Mutations in a minibinder against a Chlorobium Rap1a domain protein

The target was a Rap1a immunity protein domain-containing protein from Chlorobium sp., possibly just one domain of it.

Target sequence: MKKILLVVTLCLLSFQTAQAEFKTGNGLVATWREYQKSCTGKTYNPNDDGFYTGYIAAVCDSSTHILFSIPEGATLGQACDVVGKWLDGHPEEWNKPAQQLVVKALKEAFPLGKKSAKRK

The binder was a 93-residue design with three helices and a flexible-looking tail.

Starting sequence: SIIDALEEIIDTLEDMRDELRDVLAALLEESNIPEENALLYYNQGKLSPEAQSVYSTLRTLARMERQARRARNAARAARRASGGGSGGSSRNR

This is the structural model for those sequences.
């Protein structure tokens, strides 16, 4: 009886910890600032710099050729700069979920290509 | 040739991807989900079952396309190296 209750409780706790808390644009902008400092040789927070770079990379990995199309020659640094400059230009949207803003910025800069544009 | 076969595979993957992107776009429109929210909803499991499946398939196709392009590019480089002489090593990120 008690062992079964313990297992059910552990399963429920495991389920509840599966959701990662979602960052807003305000939080993402804070990490973008540290990324910029890193790029210009200033003192920076390496955890926030790494978070920004990893966050953009994860969105690119999950969405390129689906929601937007990163060109074959483009670098992760280029994508990071595109997103950061978009955020700087849109402070009215910073209360929205960070994933939404990253996708929106990358769709604007790297729209999906036309169908059959690469036909033989 | 191996390069010709890889190019055929890449073209097929691109065609499948393009068709499935249209299917995804239609499913998002039916659900009134803006495309900028699609990744967020996908990660939360909140897309329709059909859209979840199509998005997952698109991710698989994208990975296969990247692998095929890397293989095609490596084959081209090997052909060039065997016909053109010595090359330098490089490591970059």
């Amino acid at each position: 009886m008690k062992k079964i209750l313990l297992v059910v409780t552990l399963c429920l706790l495991s389920f509840q910890t599966a959701q990662a808390e979602f960052k807003t644009g305000n939080g993402l902008v804070a990490t973008w600032r540290e990324y910029q400092k890193s790029c210009t040789g200033k003192t920076y927070n390496p955890n926030d710099d790494g978070f920004y770079t990893g966050y953009i990379a994860a969105v690119c990995d999950s969405s390129t050729h689906i929601l937007f199309s990163i060109p074959e020659g483009a670098t992760l640094g280029q994508a990071c700069d595109v997103v950061g400059k978009w955020l700087d230009g849109h402070p009215e949207e910073w209360n929205k979920p960070a994933q939404q803003l990253v996708v929106k910025a990358l769709k604007e800069a790297f729209p999906l290509g036309k169908k059959s544009a690469k036909r033989k | 040739s191996i390069i010709d076969a890889l190019e055929e595979i890449i073209d097929t993957l691109e065609d499948m991807r393009d068709e499935l992107r249209d299917v995804l776009a239609a499913l998002l429109e039916e659900s009134n989900i803006p495309e900028e929210n699609a990744l967020l909803y996908y990660n939360q499991g909140k897309l329709s079952p059909e859209a979840q499946s199509v998005y997952s398939t698109l991710r698989t196709l994208a990975r296969m396309e990247r692998q095929a392009r890397r293989a095609r590019n490596a084959a081209r480089a090997a052909r060039r190296a065997s016909g053109g002489g010595s090359g330098g090593s490089s490591r970059n990120r």

The site on the target combined a helix end and loop, from V59 to L67, with a mostly helical stretch from P97 to K107 and a loop beyond it that included L112. Every structure and outcome here reflects a computed prediction of the interface, and none was measured in the lab. Each variant was compared with its parent, the best design up to that point. Residues below belong to the binder unless marked as the target's.

N37L with R59M was predicted to make the binder more potent than the starting design. In helix 2, N37 had hydrogen-bonded to target Q100, and leucine rested against that residue instead. In helix 3, methionine kept the arginine's contact with target S62 but gave up its salt bridge to target D61. R66 also lost its bridge to target D61, while R17 gained a hydrogen bond to target H65. Nonpolar contact may suit these spots, though neither mutation was tested alone. This variant became the parent.

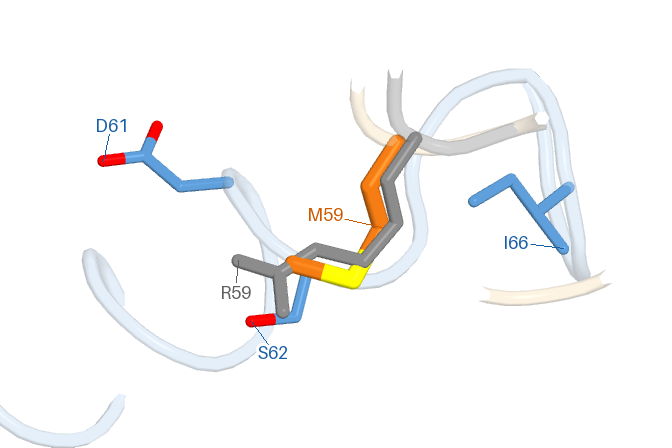
R59M beside target D61, S62 and I66, with the old side chain in gray, the new one in orange and target residues in blue. Each close-up shows one of several predicted models, with close polar atoms joined by dashes; the discussion ignores those that don't recur across predictions.

Swapped into the parent, R17K, Y55Q and R69E severely impaired predicted binding. The variant could not be placed reliably on the target. Y55 had hydrogen-bonded to target S63 and the backbone of target S62 while lying against target I66 and L67, a double role that glutamine would struggle to fill. The R17 bond to target H65 and the R69 bridge to target E72 were also at stake.

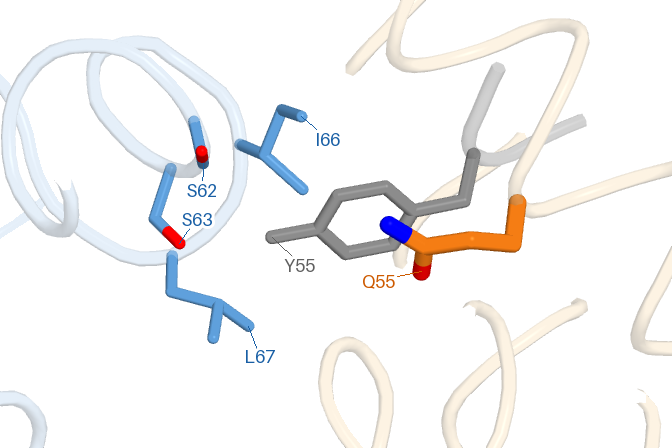
Y55Q with target S62, S63, I66 and L67.

L40I with L58F was a large loss for modelled binding, and no dependable arrangement emerged. L40 had leaned on target P97 and Q99, and L58 on target I66. Both replacements were hydrophobic, so the trouble may have been shape: isoleucine branches nearer the backbone, and phenylalanine is bulkier.

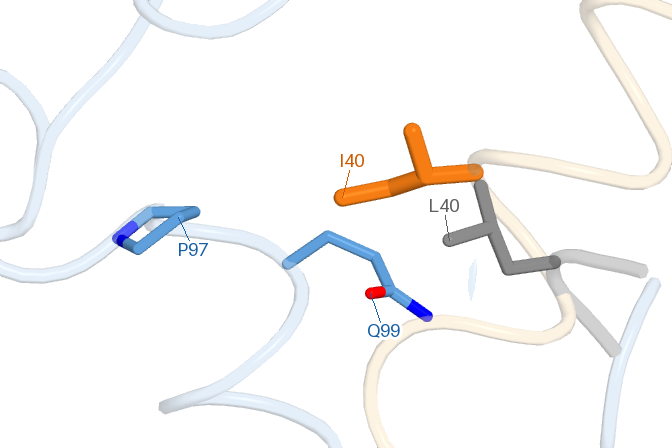
L40I next to target P97 and Q99.

Following E36R, Y55F and R66V, computed affinity fell far below the parent's, and the binder's position became uncertain. E36R reversed a charge beside target Q100 and K104, and Y55F removed the hydroxyl available for bonding to target S62 and S63. R66 had only grazed target D61 and T64. Any of these mutations could have contributed.

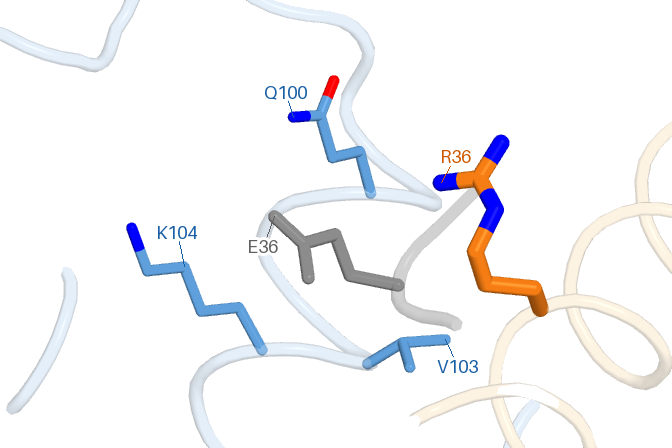
E36R near target Q100, V103 and K104, with the variant laid onto the parent's pose.

For L39V, Y55F and G85R, the prediction was greatly diminished affinity, with no trustworthy placement. L39 had nestled among target V59, S62, Q99 and V103, which the shorter valine may not span. G85 had no lasting contact. The recurrence of Y55F cast suspicion on the missing hydroxyl without isolating it.

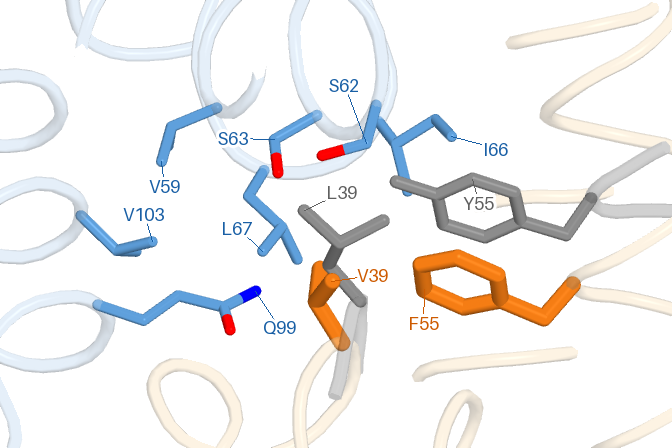
L39V and Y55F among target V59, S62, S63, I66, L67, Q99 and V103.

L40Q with M59Q was expected to leave the binder holding the target less tightly. Q40 preserved the contacts with target P97 and Q99, including the backbone hydrogen bond. Q59 traded packing against target S62 for a hydrogen bond to its backbone, and R17 lost its bond to target H65. Polar amides may have cost more to pull out of water than they repaid.

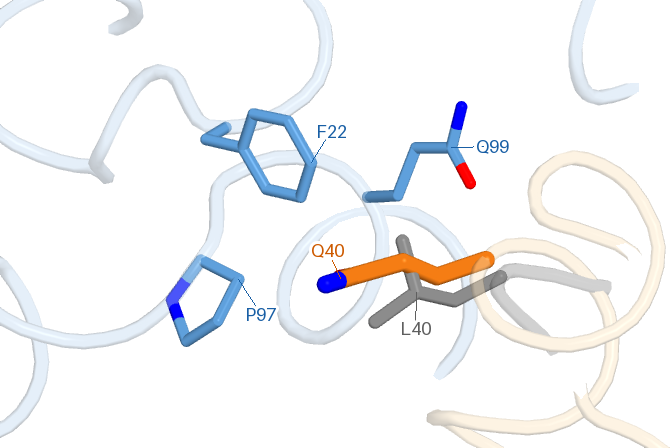
L40Q beside target F22, P97 and Q99.

E36L alone rendered the binder far less potent in the prediction. Glutamate had lain against target Q100 and K104, whereas the leucine variant had no reliable docking position. The acid may complement the nearby lysine's positive charge, even though no salt bridge was seen.

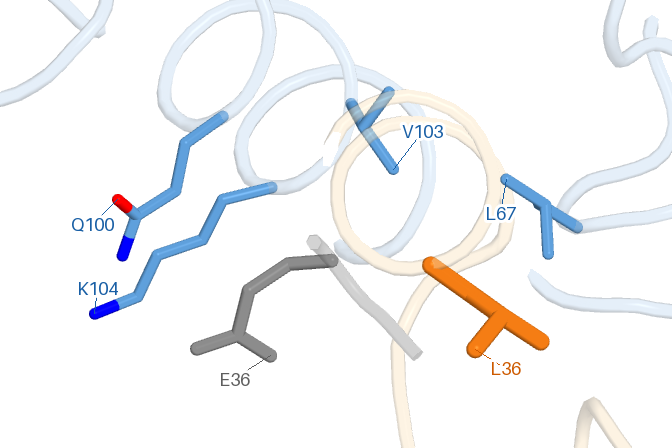
E36L laid onto the parent's pose, near target L67, Q100, V103 and K104.

Introducing L37H and L39F sharply impaired modelled binding. H37 stayed against target Q100 and added a hydrogen bond to it. F39 still met target V59, S62 and Q99 but no longer target V103. L40 picked up contact with target Q100 as E36 lost it, and the R17 bond to target H65 disappeared. The ring may have fitted poorly where leucine had joined the two sides of the site.

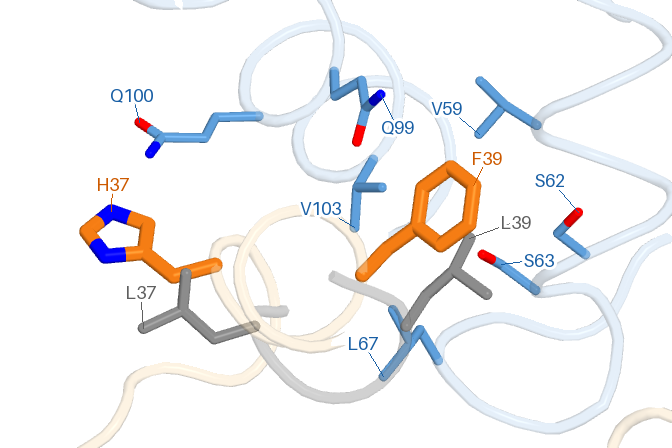
L39F and L37H with target V59, S62, Q99, Q100 and V103.

E36R with R72Y was a predicted loss for binding. R36 still touched target Q100 but no longer target K104, consistent with repulsion between positive charges. Y72 gave up the arginine's salt bridge to target E72 and found no stable partner, so either mutation could have been responsible.

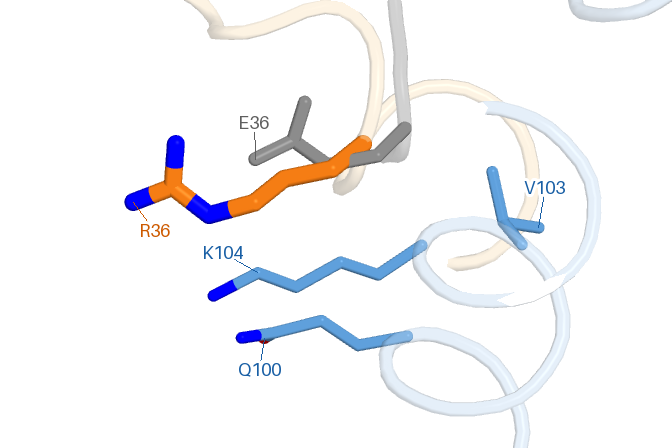
E36R beside target Q100, V103 and K104.

Following M16R, E35D and S53R, computed affinity increased. D35 kept the salt bridge to target K107 and also packed against that lysine, suggesting that the shorter acid fitted more snugly. R21 gained a hydrogen bond to the backbone of target H65. Positions 16 and 53 had no persistent target contact before or after, though an indirect contribution remained possible. All three mutations were carried into the new parent.

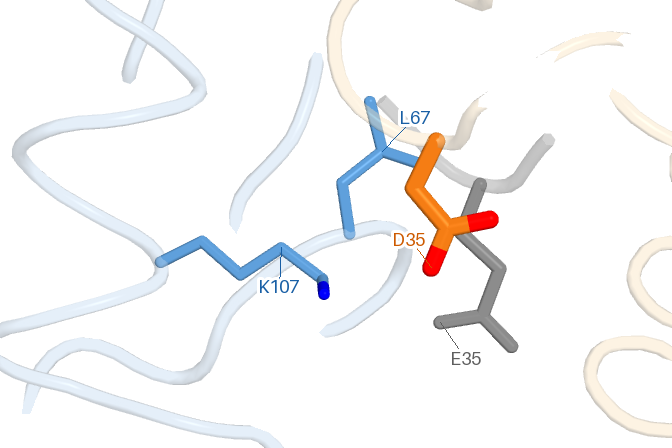
E35D with target L67 and K107.

With D15Y, D18F and R72H, predicted affinity was about the same as the parent's. Y15 exchanged a salt bridge to target K118 for contact with target R119 and K120, and F18 settled against target K115, which aspartate had only brushed. Positions 69 and 72 lost their bridges to target E72, and R21 moved its hydrogen bond from the backbone of target H65 to that of target G113. These exchanges may have cancelled out or mattered little, and the parent was kept.

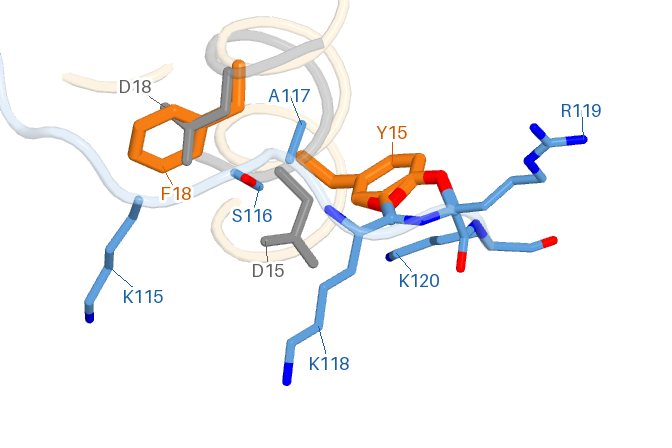
D18F and D15Y along target residues K115 to K120.

R17I, L40A and G84R were expected to leave the binder less tightly bound. I17 lost the hydrogen bond to target H65 and scarcely reached it. A40 retained the backbone bond to target Q99 but lost leucine's packing against target P97 and Q99. Position 84 stayed out of the interface, and R66 gained a bond to the backbone of target D61. Reduced contact at 17 and 40 was the likeliest explanation.

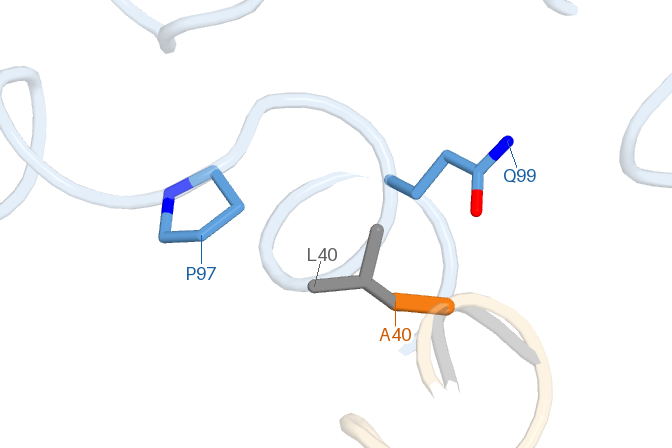
L40A next to target P97 and Q99.

R21M with Q44L was predicted to make the binder much less potent. Methionine kept the arginine's contacts with target I66 and L112 but could not hydrogen-bond to the backbone of target H65. Position 44 had no regular partner either way. Elsewhere, E36 parted from target K104, Y55 from target L67 and R69 from target E72, suggesting a wider shift that either mutation might have caused.

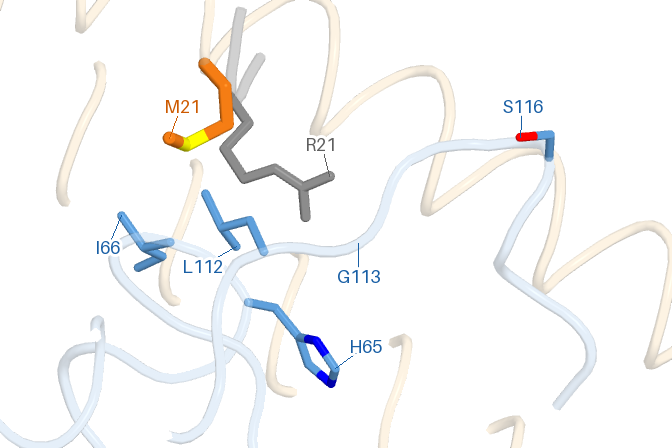
R21M among target H65, I66, L112 and G113.

Swapping in A38L and M59Y strongly impaired computed binding. L38 met target L67 and Y59 met target S62, as their predecessors had. However, Y55 lost target L67, D35 stopped packing against target K107, and R69 lost its bridge to target E72. The larger side chains may have propped the surfaces apart.

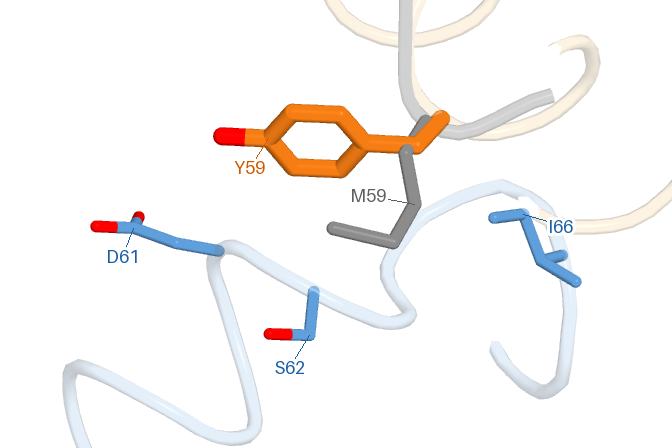
M59Y beside target D61, S62 and I66.

Q44I alone was a large loss for predicted binding. Neither side chain touched the target consistently, and the loss of the L40 backbone bond to target Q99 did not readily explain so large an effect. A hydrophobic residue here may disturb helix 2, which would mean that Q44L could also have contributed earlier.

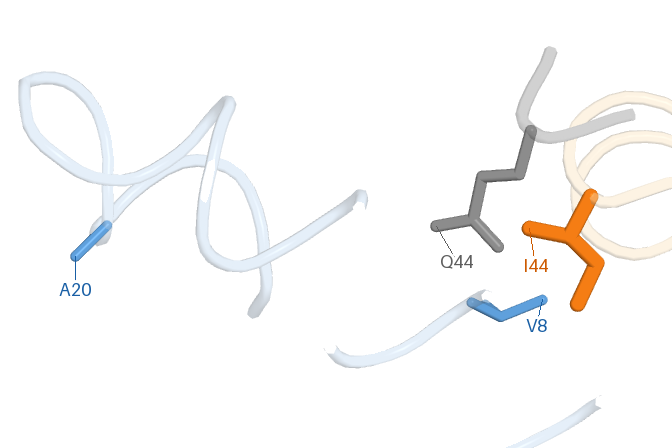
Q44I shown with target V8 and A20.

After D18N and R21Y, modelled affinity decreased. N18 remained at the fringe, skimming target K114 and K115. Like methionine, Y21 kept contact with target I66 and L112 but lost the bond to the backbone of target H65. R17 bonded to that backbone instead and M59 reached target I66, without making up the difference. Arginine may suit position 21 because it offers both a long nonpolar stem and a hydrogen-bonding tip.

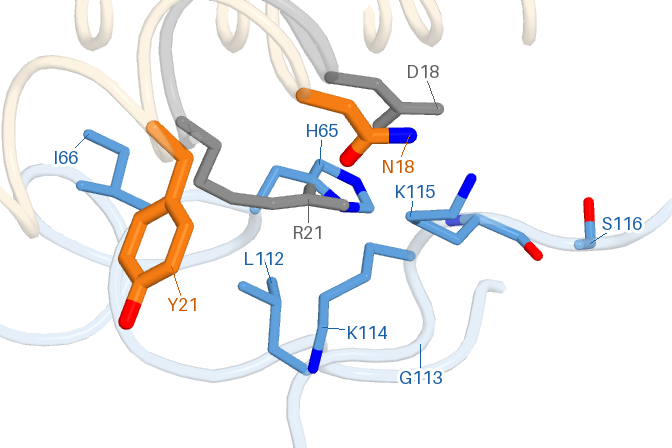
R21Y and D18N near target H65, I66, L112, K114 and K115.

For A62V, the prediction was improved affinity. Alanine in helix 3 had hardly reached target T64, whereas valine sat against target H65. The small increase in nonpolar bulk probably filled a gap beside the target loop. R69 and R72 both lost their salt bridges to target E72, suggesting that those were dispensable. This variant became the parent.

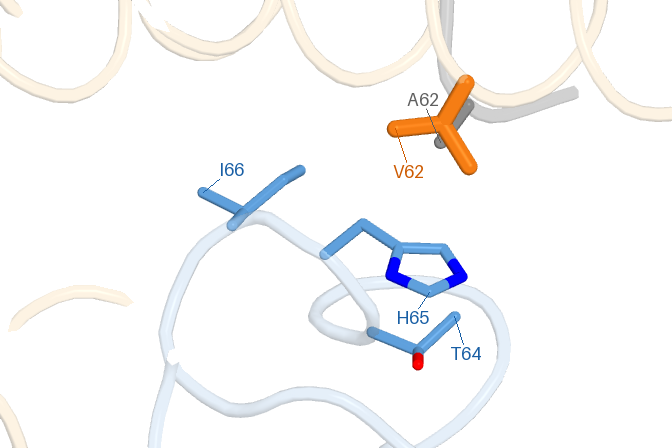
A62V beside target T64, H65 and I66.

R66L with G88A was expected to leave the binder much less tightly bound, and no credible complex was obtained. Neither R66 in helix 3 nor G88 in the tail had a sustained target contact in the parent, so the contacts did not explain this result.

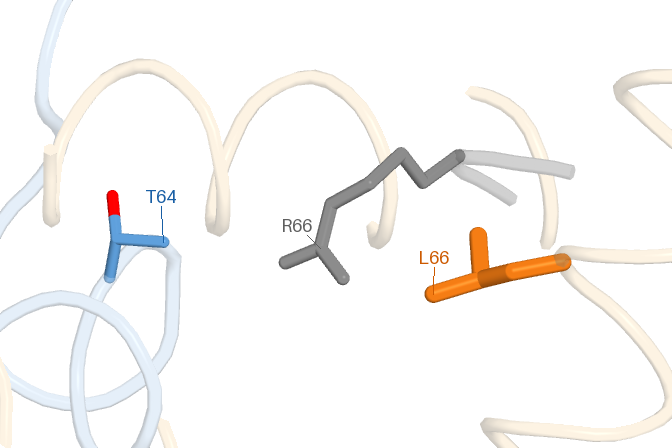
R66L near target T64, with the variant laid onto the parent's pose.

L37V with L58F rendered the binder far less potent in the prediction. V37 still touched target Q100, F58 added target H65 to its contact with target I66, and R17 gained a hydrogen bond to target H65. Yet R21 lost target I66, E36 lost target V103 and Y55 lost target L67. Both variants containing L58F fared badly, hinting that the ring crowded its neighbours, although it was never tested alone.

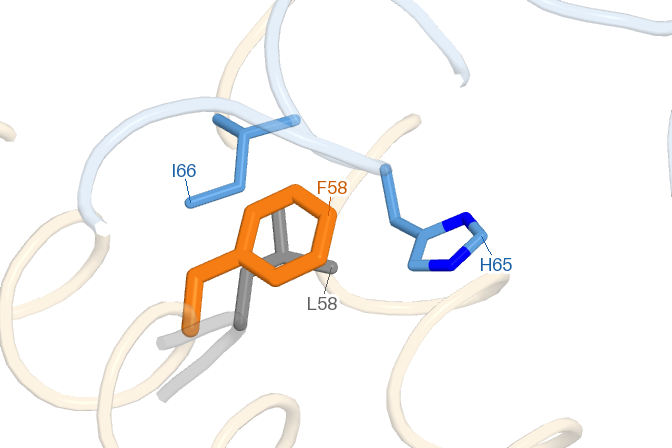
L58F with target H65 and I66.

The best design overall carried M16R, E35D, N37L, S53R, R59M and A62V. It was predicted to bind far better than the start, with a confidently modelled interface.

Final sequence: SIIDALEEIIDTLEDRRDELRDVLAALLEESNIPDELALLYYNQGKLSPEAQRVYSTLMTLVRMERQARRARNAARAARRASGGGSGGSSRNR

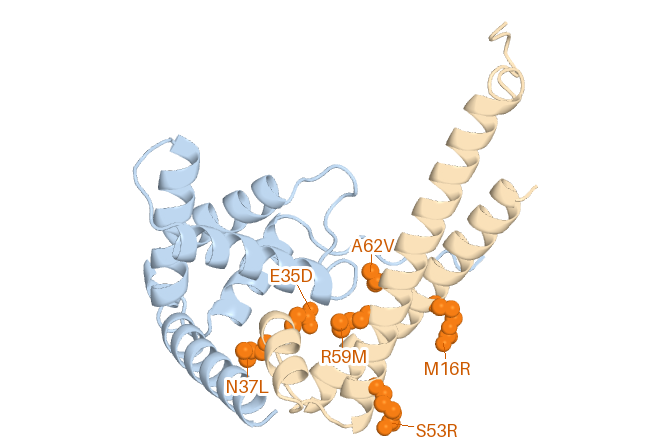
The whole final complex, with the target in pale blue, the binder in pale orange and side chains that differ from the start as orange spheres.

The predictions favored moderately sized nonpolar side chains across the middle of this site. In helix 2, that meant L37 against target Q100, a small A38 against target L67, L39 between target V59 and V103, and L40 over target P97 and Q99. In helix 3, it meant L58 on target I66, M59 on target S62 and V62 on target H65, the last being the only gain traced to a single mutation. The favored polar groups were a tyrosine at 55 bonding to target S62 and S63, arginines at 17 and 21 beside target H65, and acids at 35 and 36 facing target K107 and K104. N43 also bonded to target Q99 but was never varied.

The clearest changes to avoid were replacing the acid at 36 and putting a hydrophobic residue at 44. Less directly, the combined mutations argued against aromatic rings at 39, 58 and 59, extra bulk at 38, and replacing R21, L40, Y55 or R66. Salt bridges to target D61 and E72 could be given up, and the predictions generally preferred a close fit to simply adding larger side chains.